# Swapping residues in a minibinder for a DUF309 protein

The target is the DUF309 domain-containing protein from Macrococcus canis.

Target sequence: MKTIIAEYVYYFEYLRDYFECHELLEESWKNKAEFTKQDFEVGLILLATGQYHMRRGNVAGGQRSLLKAERILKHYIDSHYEHLIDIRRLISDIDMLINSSVYFPITLPVSSEIRTLLSDKDPKNSADVDENIIHKHLKRDRSEVLLARHNALYNKKPVNESPYDSHHRNKD

Starting minibinder: NEEEDEMVNGWGLEDFEELLEKIRTGKLYGEPPSEKEIRRNIKQDEVVAKYFKRRGNTEGYNQVLKQIEEDKKKLQ

Computed backbone of the complex, before any changes:
């Protein structure tokens, strides 16, 4: 869990690459033996999704995603995840984002252990973020993604083709 | 609690992947939302409106209500 959170923070703070934040945690979440839509990882996925939309000017979609993130993360107040991230402070930051109705970058209230894993990195400010990252969904080679999703579905042939299985496949 | 469950369930993995696929293909910019998507957005925006009302953010509340009314017109 520490390594995955450190990677999430790297994309979230240092690269401002919210699309990769979502990809990273979605893969980790789907690989769990038992996973739900109320898992901690979904809260962080929706936080990144919210920032992605806010930065692109989709304020309504951003506010929906950020509020969902907040609602999920509230279930983890006083949980073991508090050793990785100050969830009460994170929720306060999300409230500020929603109420501002504009995009601004935030830093995550993660533990000193996570900061130690990132000690040789410097966060990007919003002015330095590559336009290809901001609009990454438009620049990404979709052929490789679609092929990887197709191959993951074929590797699941022993399982019935349920909507659950077809929607939870891994990305390469 | 029920609003939270519906909000989370409305953003299930299937819906989340569907949203990202629209972003990846660019369809989010060129295609009008389906009636199903409009109804889902209205339901979610009602929760956002309650959030703004509880916070005393009148400007945010009124902006979300306008968004809800615009989306309801699309269903007529």
């Amino acid at each position: 869990m520490k390594t995955i959170i450190a990677e999430y923070v790297y994309y979230f703070e240092y690269l401002r690459d919210y699309f990769e934040c979502h990809e990273l945690l979605e893969e980790s979440w789907k690989n769990k033996a038992e996973f739900t839509k109320q898992d901690f990882e979904v809260g962080l996925i929706l936080l990144a999704t919210g920032q992605y939309h806010m930065r692109r000017g989709n304020v309504a979609g951003g506010q929906r995603s950020l509020l969902k993130a907040e609602r999920i993360l509230k279930h983890y107040i006083d949980s073991h995840y508090e050793h990785l991230i100050d969830i009460r402070r994170l929720i306060s930051d999300i409230d500020m984002l929603i109420n501002s109705s504009v995009y601004f970058p935030i830093t995550l209230p993660v533990s000193s252990e996570i900061r130690t894993l990132l000690s040789d990195k410097d966060p990007k400010n919003s002015a330095d973020v590559d336009e290809n990252i901001i609009h990454k969904h438009l620049k990404r080679d979709r052929s490789e993604v679609l092929l990887a999703r197709h191959n993951a579905l074929y590797n699941k042939k022993p399982v019935n083709e349920s909507p659950y299985d077809s929607h939870h496949r891994n990305k390469d | 609690n029920e609003e939270e469950d519906e909000m989370v369930n409305g953003w299930g993995l299937e819906d989340f992947e569907e949203l990202l696929e629209k972003i990846r293909t660019g369809k989010l910019y060129g295609e009008p939302p389906s009636e199903k998507e409009i109804r889902r957005n209205i339901k979610q925006d009602e929760v956002v409106a309650k959030y703004f009302k509880r916070r005393g953010n009148t400007e945010g509340y009124n902006q979300v209500l306008k968004q809800i009314e615009e989306d309801k017109k699309k269903l007529q």

All structures and binding outcomes here are computed predictions, with no experiments behind them.

## D45R

How does the binder with D45R compare with the starting design? It is predicted to bind far worse.

D45, on the binder's third helix, forms a salt bridge with the target's R64. Arginine would put one positive charge against another, which may be why this candidate cannot be placed reliably on the target. The starting design remains the running best.

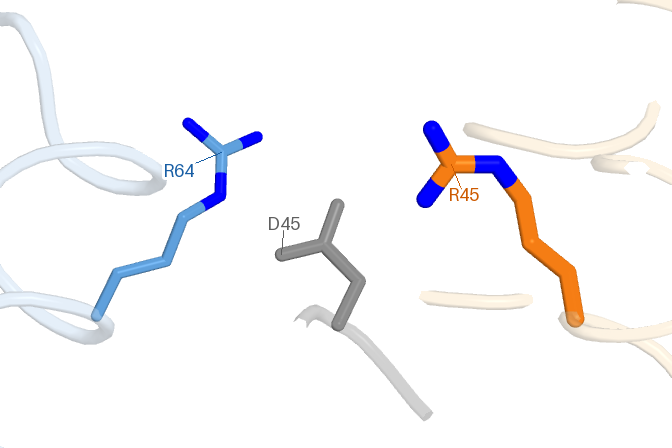
D45R laid onto the earlier design's pose, with the old side chain gray, the new one orange and the target's R64 blue. These views use one predicted model apiece and draw its polar contacts as dashes; the discussion ignores those that don't recur across predictions.

## Q44E

Is binding weaker or stronger with Q44E? Much stronger, the prediction says.

Q44, also on the third helix, rests against the target's R64 and K68. Glutamate has almost the same shape, so it keeps that packing, and its negative charge adds salt bridges to both. The binder shifts, losing the salt bridge from its E17 to the target's K30 and the packing of its Y51 against the target's N99. The new charge pairing appears to outweigh those losses, and Q44E is carried forward.

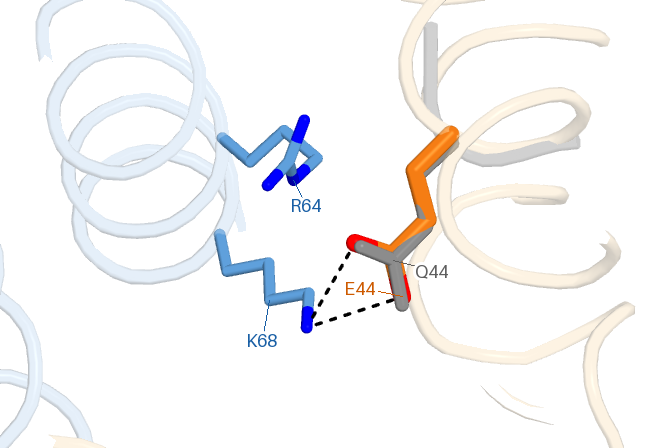
Q44E beside the target's R64 and K68.

## F16E

Would F16E make the binder hold on more firmly? No, the predicted hold is about as firm as before.

In the running best, F16 on the second helix has no consistent partner. Glutamate reaches the target's loop residues T36 and K37 as the pose changes. Meanwhile the binder's W11 meets the target's L67, and its M7 leaves the target's K68. These changes seem to even out, and the swap is not kept.

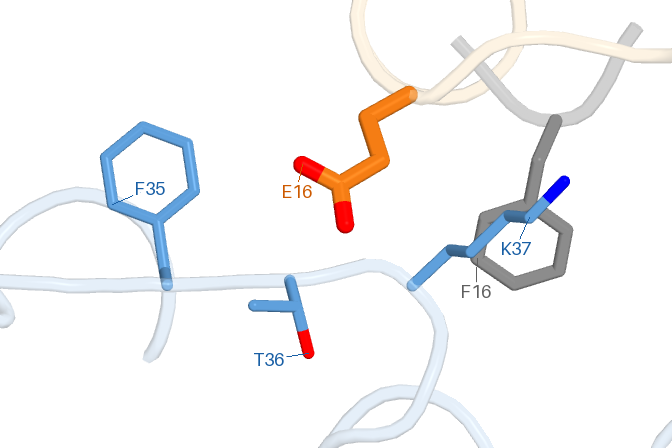
F16E near the target's F35, T36 and K37, with the old binder laid onto the new pose.

## E4L/M7S

Could E4L/M7S cost the binder some of its grip? No, the modelled grip stays much the same.

Both positions are on the first helix. E4 packs and forms a salt bridge with the target's R71, while M7 lies against the target's L67 and K68. The binder moves, and neither replacement makes a lasting contact. The contacts do not explain why this costs so little. The running best is unchanged.

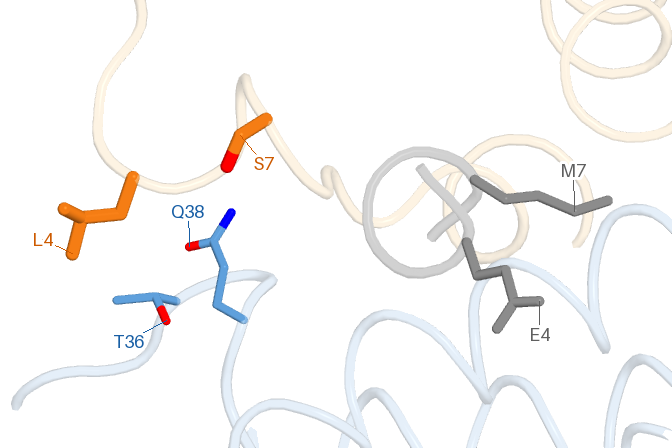
E4L/M7S with the target's T36 and Q38, the old binder laid onto the new pose.

## I23R/Y51H

Would I23R/Y51H be worth keeping? No, predicted binding declines sharply.

I23, on the second helix, has no regular contact with the target at this stage. Y51, on the third, sits against the target's L67 and I98 and hydrogen-bonds to D95 and N99. The candidate has no dependable binding position. Histidine may be too short to do the tyrosine's work, or arginine may disturb the second helix's surroundings, but their effects cannot be separated. Both swaps are dropped.

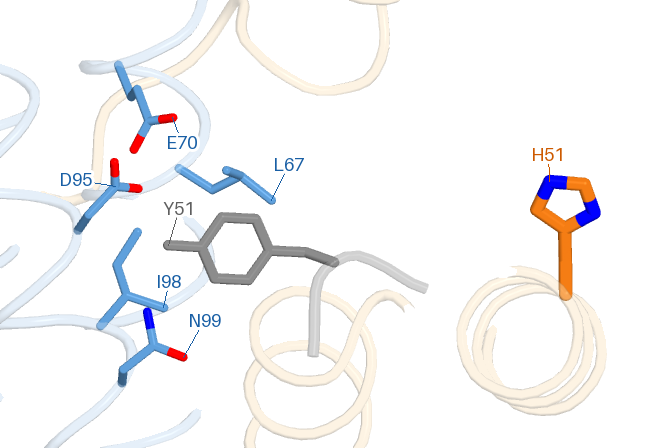
Y51H laid onto the earlier design's pose, among the target's L67, E70, D95, I98 and N99.

## G30N

Following G30N, how does the binder compare with the running best? It is predicted to bind better.

G30 lies in the loop after the second helix, with no stable hold on the target. Asparagine only grazes the target's H137 and L138, but the binder settles differently. Its E4 now meets the target's L67, its V8 meets K68, and its D5 forms a salt bridge with R71, while its E44 loses packing against K68. The benefit may come more from this repositioning than from the asparagine's own contacts. G30N joins Q44E in the running best.

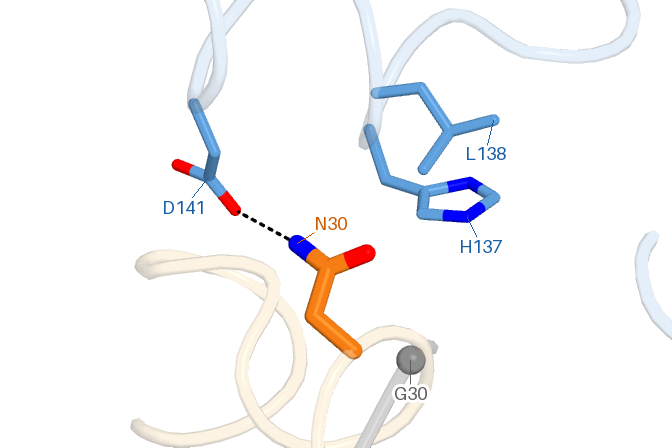
G30N with the target's H137, L138 and D141.

## N57S

Does N57S make binding weaker or stronger? Weaker, according to the prediction.

From the loop after the third helix, N57 hydrogen-bonds to both the backbone and the side chain of the target's N99. The shorter serine merely brushes N99. The binder's R55 gains a salt bridge with the target's D95, among other changes, but this apparently cannot replace the lost hydrogen bonds. N57 stays.

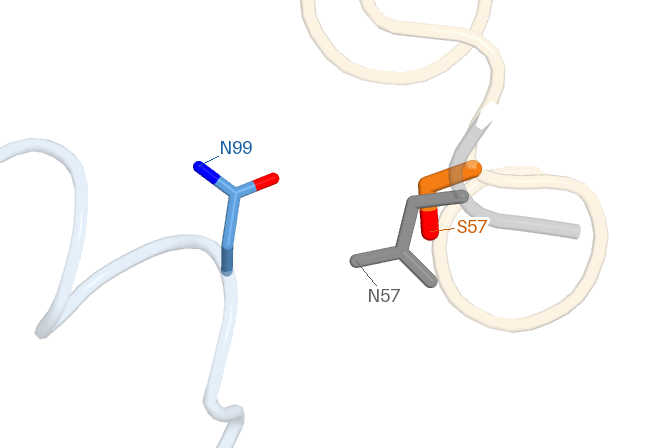
N57S beside the target's N99.

## F16Y/Y29I

With F16Y/Y29I, would the binder hold the target more firmly? Yes, the computed hold is firmer.

By now the binder's F16 rests against the target's K37, V42 and L46. Tyrosine keeps these neighbours and adds the aromatic W29. In the binder's loop, Y29 lies against the target's Y52, H53 and H137, whereas isoleucine keeps Y52 and trades the histidines for R56. A better fit at either site could account for the gain, since neither swap is tested alone. Both are carried forward.

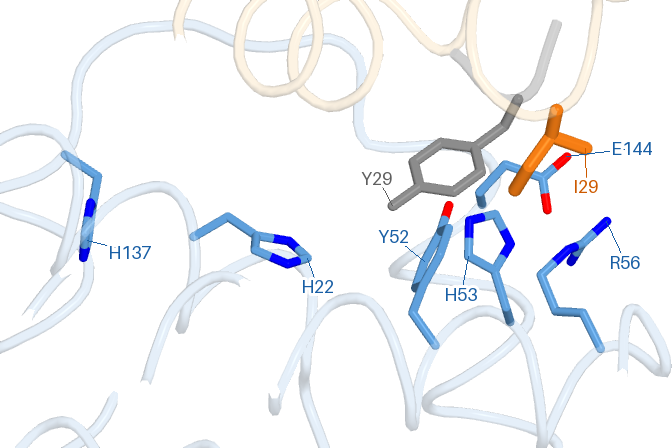
Y29I with the target's H22, Y52, H53, R56, H137 and E144.

## D45Y

Could D45Y loosen the binder's grip? Yes, the predicted grip loosens greatly.

D45 both packs and pairs its charge with the target's R64. With a bulky, neutral tyrosine there, no convincing bound arrangement emerges. Arginine also fared badly at this position, which suggests that the small acidic side chain itself matters, beyond simply avoiding repulsion. D45 stays.

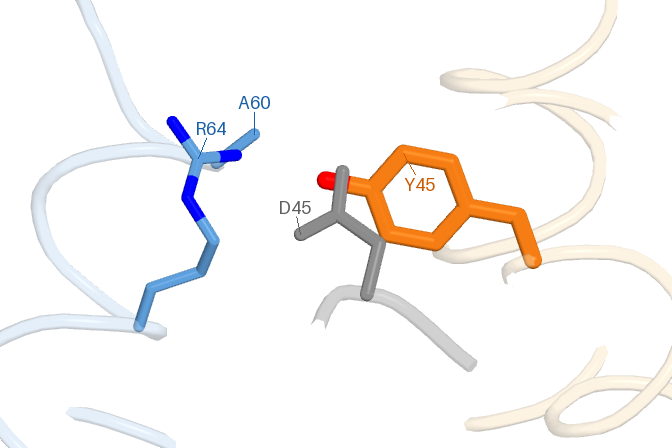
D45Y laid onto the earlier design's pose, near the target's A60 and R64.

## N9E/Y51R

If N9E/Y51R were adopted, would it help? No, binding is expected to fall steeply.

N9, on the first helix, makes a backbone hydrogen bond to the target's K37, which disappears with glutamate. At position 51, arginine still touches the target's I98 and forms salt bridges with E70 and D95. However, it gives up the tyrosine's packing against L67 and its hydrogen bond to N99. The binder's R55 also pairs with D95, so added salt bridges evidently do not guarantee a better interface. Either swap could be responsible, and neither is kept.

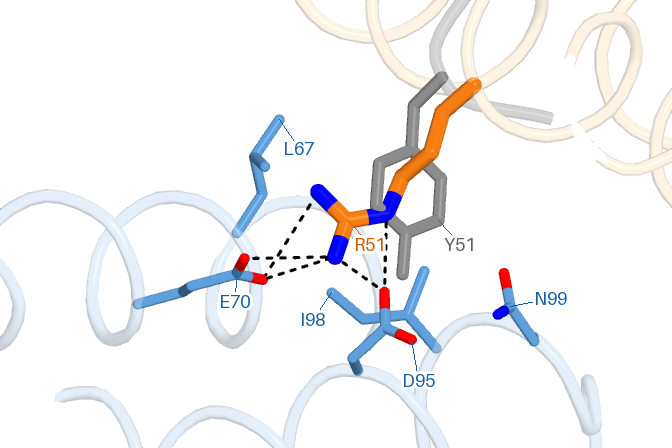
Y51R among the target's L67, E70, D95, I98 and N99.

## L20T/L28T

How does the L20T/L28T candidate measure up to the running best? Its predicted binding is far worse.

L20, on the second helix, nestles against the target's E26, W29 and I45. Threonine instead touches and hydrogen-bonds to the target's H22. In the following loop, L28 lies against the target's Y52 and H53, and threonine holds neither. Nearby contacts rearrange too, with the binder's Y16 trading the target's L46 for I45. The likely cost is lost hydrophobic packing, though each swap's share is unknown. Both leucines stay.

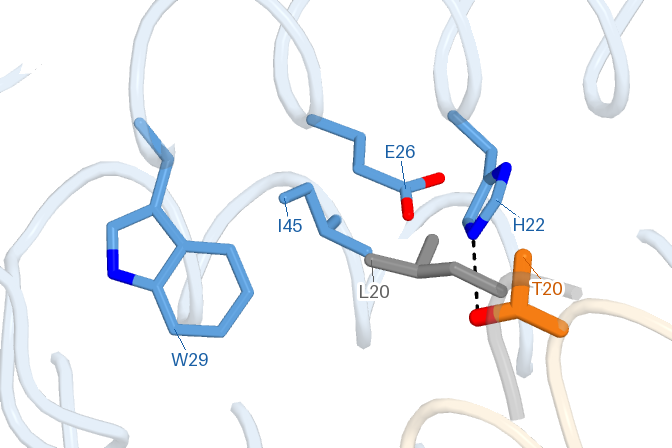
L20T with the target's H22, E26, W29 and I45.

## E44R

Weaker or stronger with E44R? Far weaker, as modelled.

E44 lies against the target's R64 and K68 and has a salt bridge to K68. Arginine brings a positive charge to this positive patch, and the candidate's placement becomes uncertain. The predicted order at position 44, glutamate above glutamine and far above arginine, fits a preference for negative charge. E44 stays.

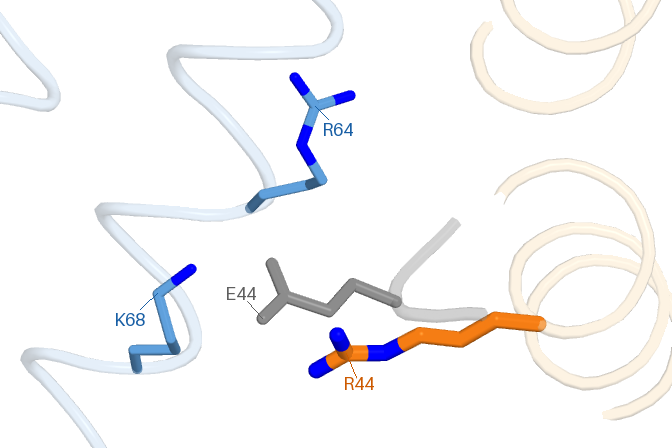
E44R laid onto the earlier design's pose, beside the target's R64 and K68.

## L19K

Might L19K cost the binder some grip? Yes, it is predicted to lose a great deal.

L19, on the second helix, leans on the target's T49, while lysine finds no lasting partner. The binder shifts, and its first helix loses contacts with the target's K37, L67 and K68. Its R55 gains a salt bridge to the target's D95, but its R54 ends up near the like-charged R71. A charged side chain probably fits poorly where the leucine sat, so the swap is dropped.

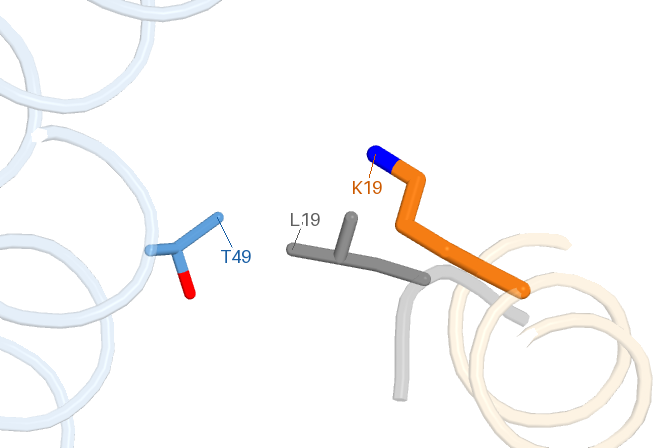
L19K beside the target's T49.

## R24N/N57Y

Would the binder hold on more tightly with R24N/N57Y? No, the predicted hold is much looser.

R24, on the second helix, forms a salt bridge with the target's E26, and N57 hydrogen-bonds to the target's N99. This candidate yields no trustworthy pose. Asparagine lacks the charge to pair with E26, and tyrosine may be too large for the spot beside N99, so either or both could be at fault. Neither is kept.

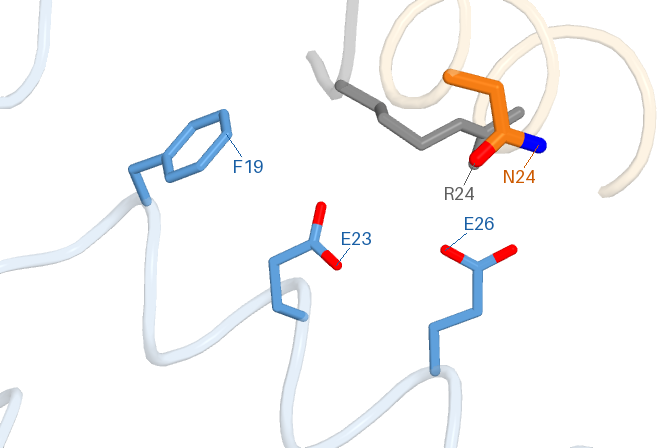
R24N laid onto the earlier design's pose, near the target's F19, E23 and E26.

## E4M/L20V

Is E4M/L20V worth adopting? No, computed binding drops a long way.

Methionine at position 4 still touches the target's R71, but loses the salt bridge and the contact with L67. Valine at position 20 just skims the target's E26 and no longer reaches W29 or I45. The pose moves, and the binder's V8 and N9 lose contacts, although its Q63 gains a hydrogen bond to the target's S101.

Replacing E4 was tolerated earlier, while both candidates that shorten L20 do badly. That points toward L20, but no candidate isolates it and the pose has changed along the way. The running best stands.

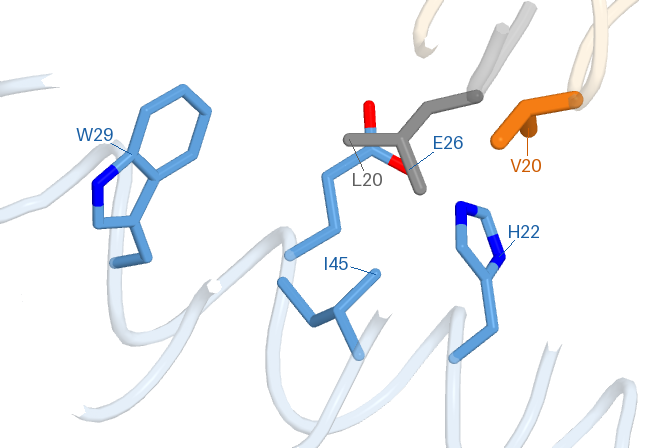
L20V with the target's H22, E26, W29 and I45.

## The best design: F16Y/Y29I/G30N/Q44E

The overall best is predicted to bind far better than the start, and its interface is modelled with confidence.

Final sequence: NEEEDEMVNGWGLEDYEELLEKIRTGKLINEPPSEKEIRRNIKEDEVVAKYFKRRGNTEGYNQVLKQIEEDKKKLQ

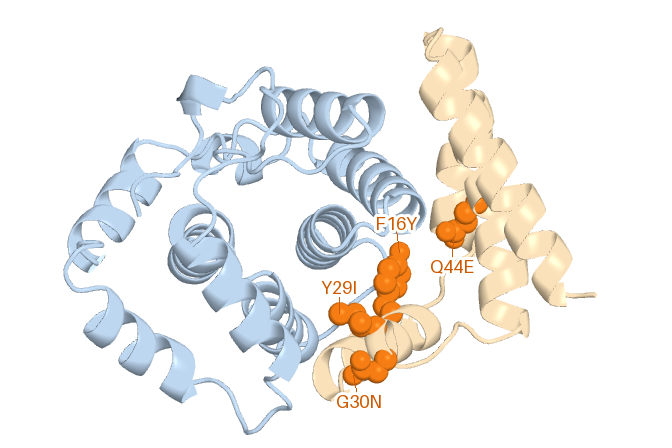
The whole final complex, with the target pale blue, the binder pale orange and the side chains of F16Y/Y29I/G30N/Q44E as orange spheres.

## What this target wants

Most clearly, the predictions favor acidic side chains at binder positions 44 and 45, facing the target's R64 and K68. Single swaps also support leucine at 19 against the target's T49, asparagine at 57 for hydrogen bonds to N99, and asparagine over glycine at 30, perhaps through its effect on the pose.

Paired swaps give more tentative advice. They favor hydrophobic packing from the binder's Y16 and L20 around the target's W29, and from its L28 and I29 around the target's Y52. They also favor keeping the binder's Y51, which combines packing with hydrogen bonds, and its R24 opposite the target's E26. Positions 4 and 7 seem more forgiving, at least in an earlier pose.

The predictions argue against positive charge at binder positions 19, 44 and 45, a bulky neutral ring at 45, and shortening the side chains at 20, 28 or 57. They also suggest caution about giving up well-fitted packing and hydrogen bonds for extra salt bridges.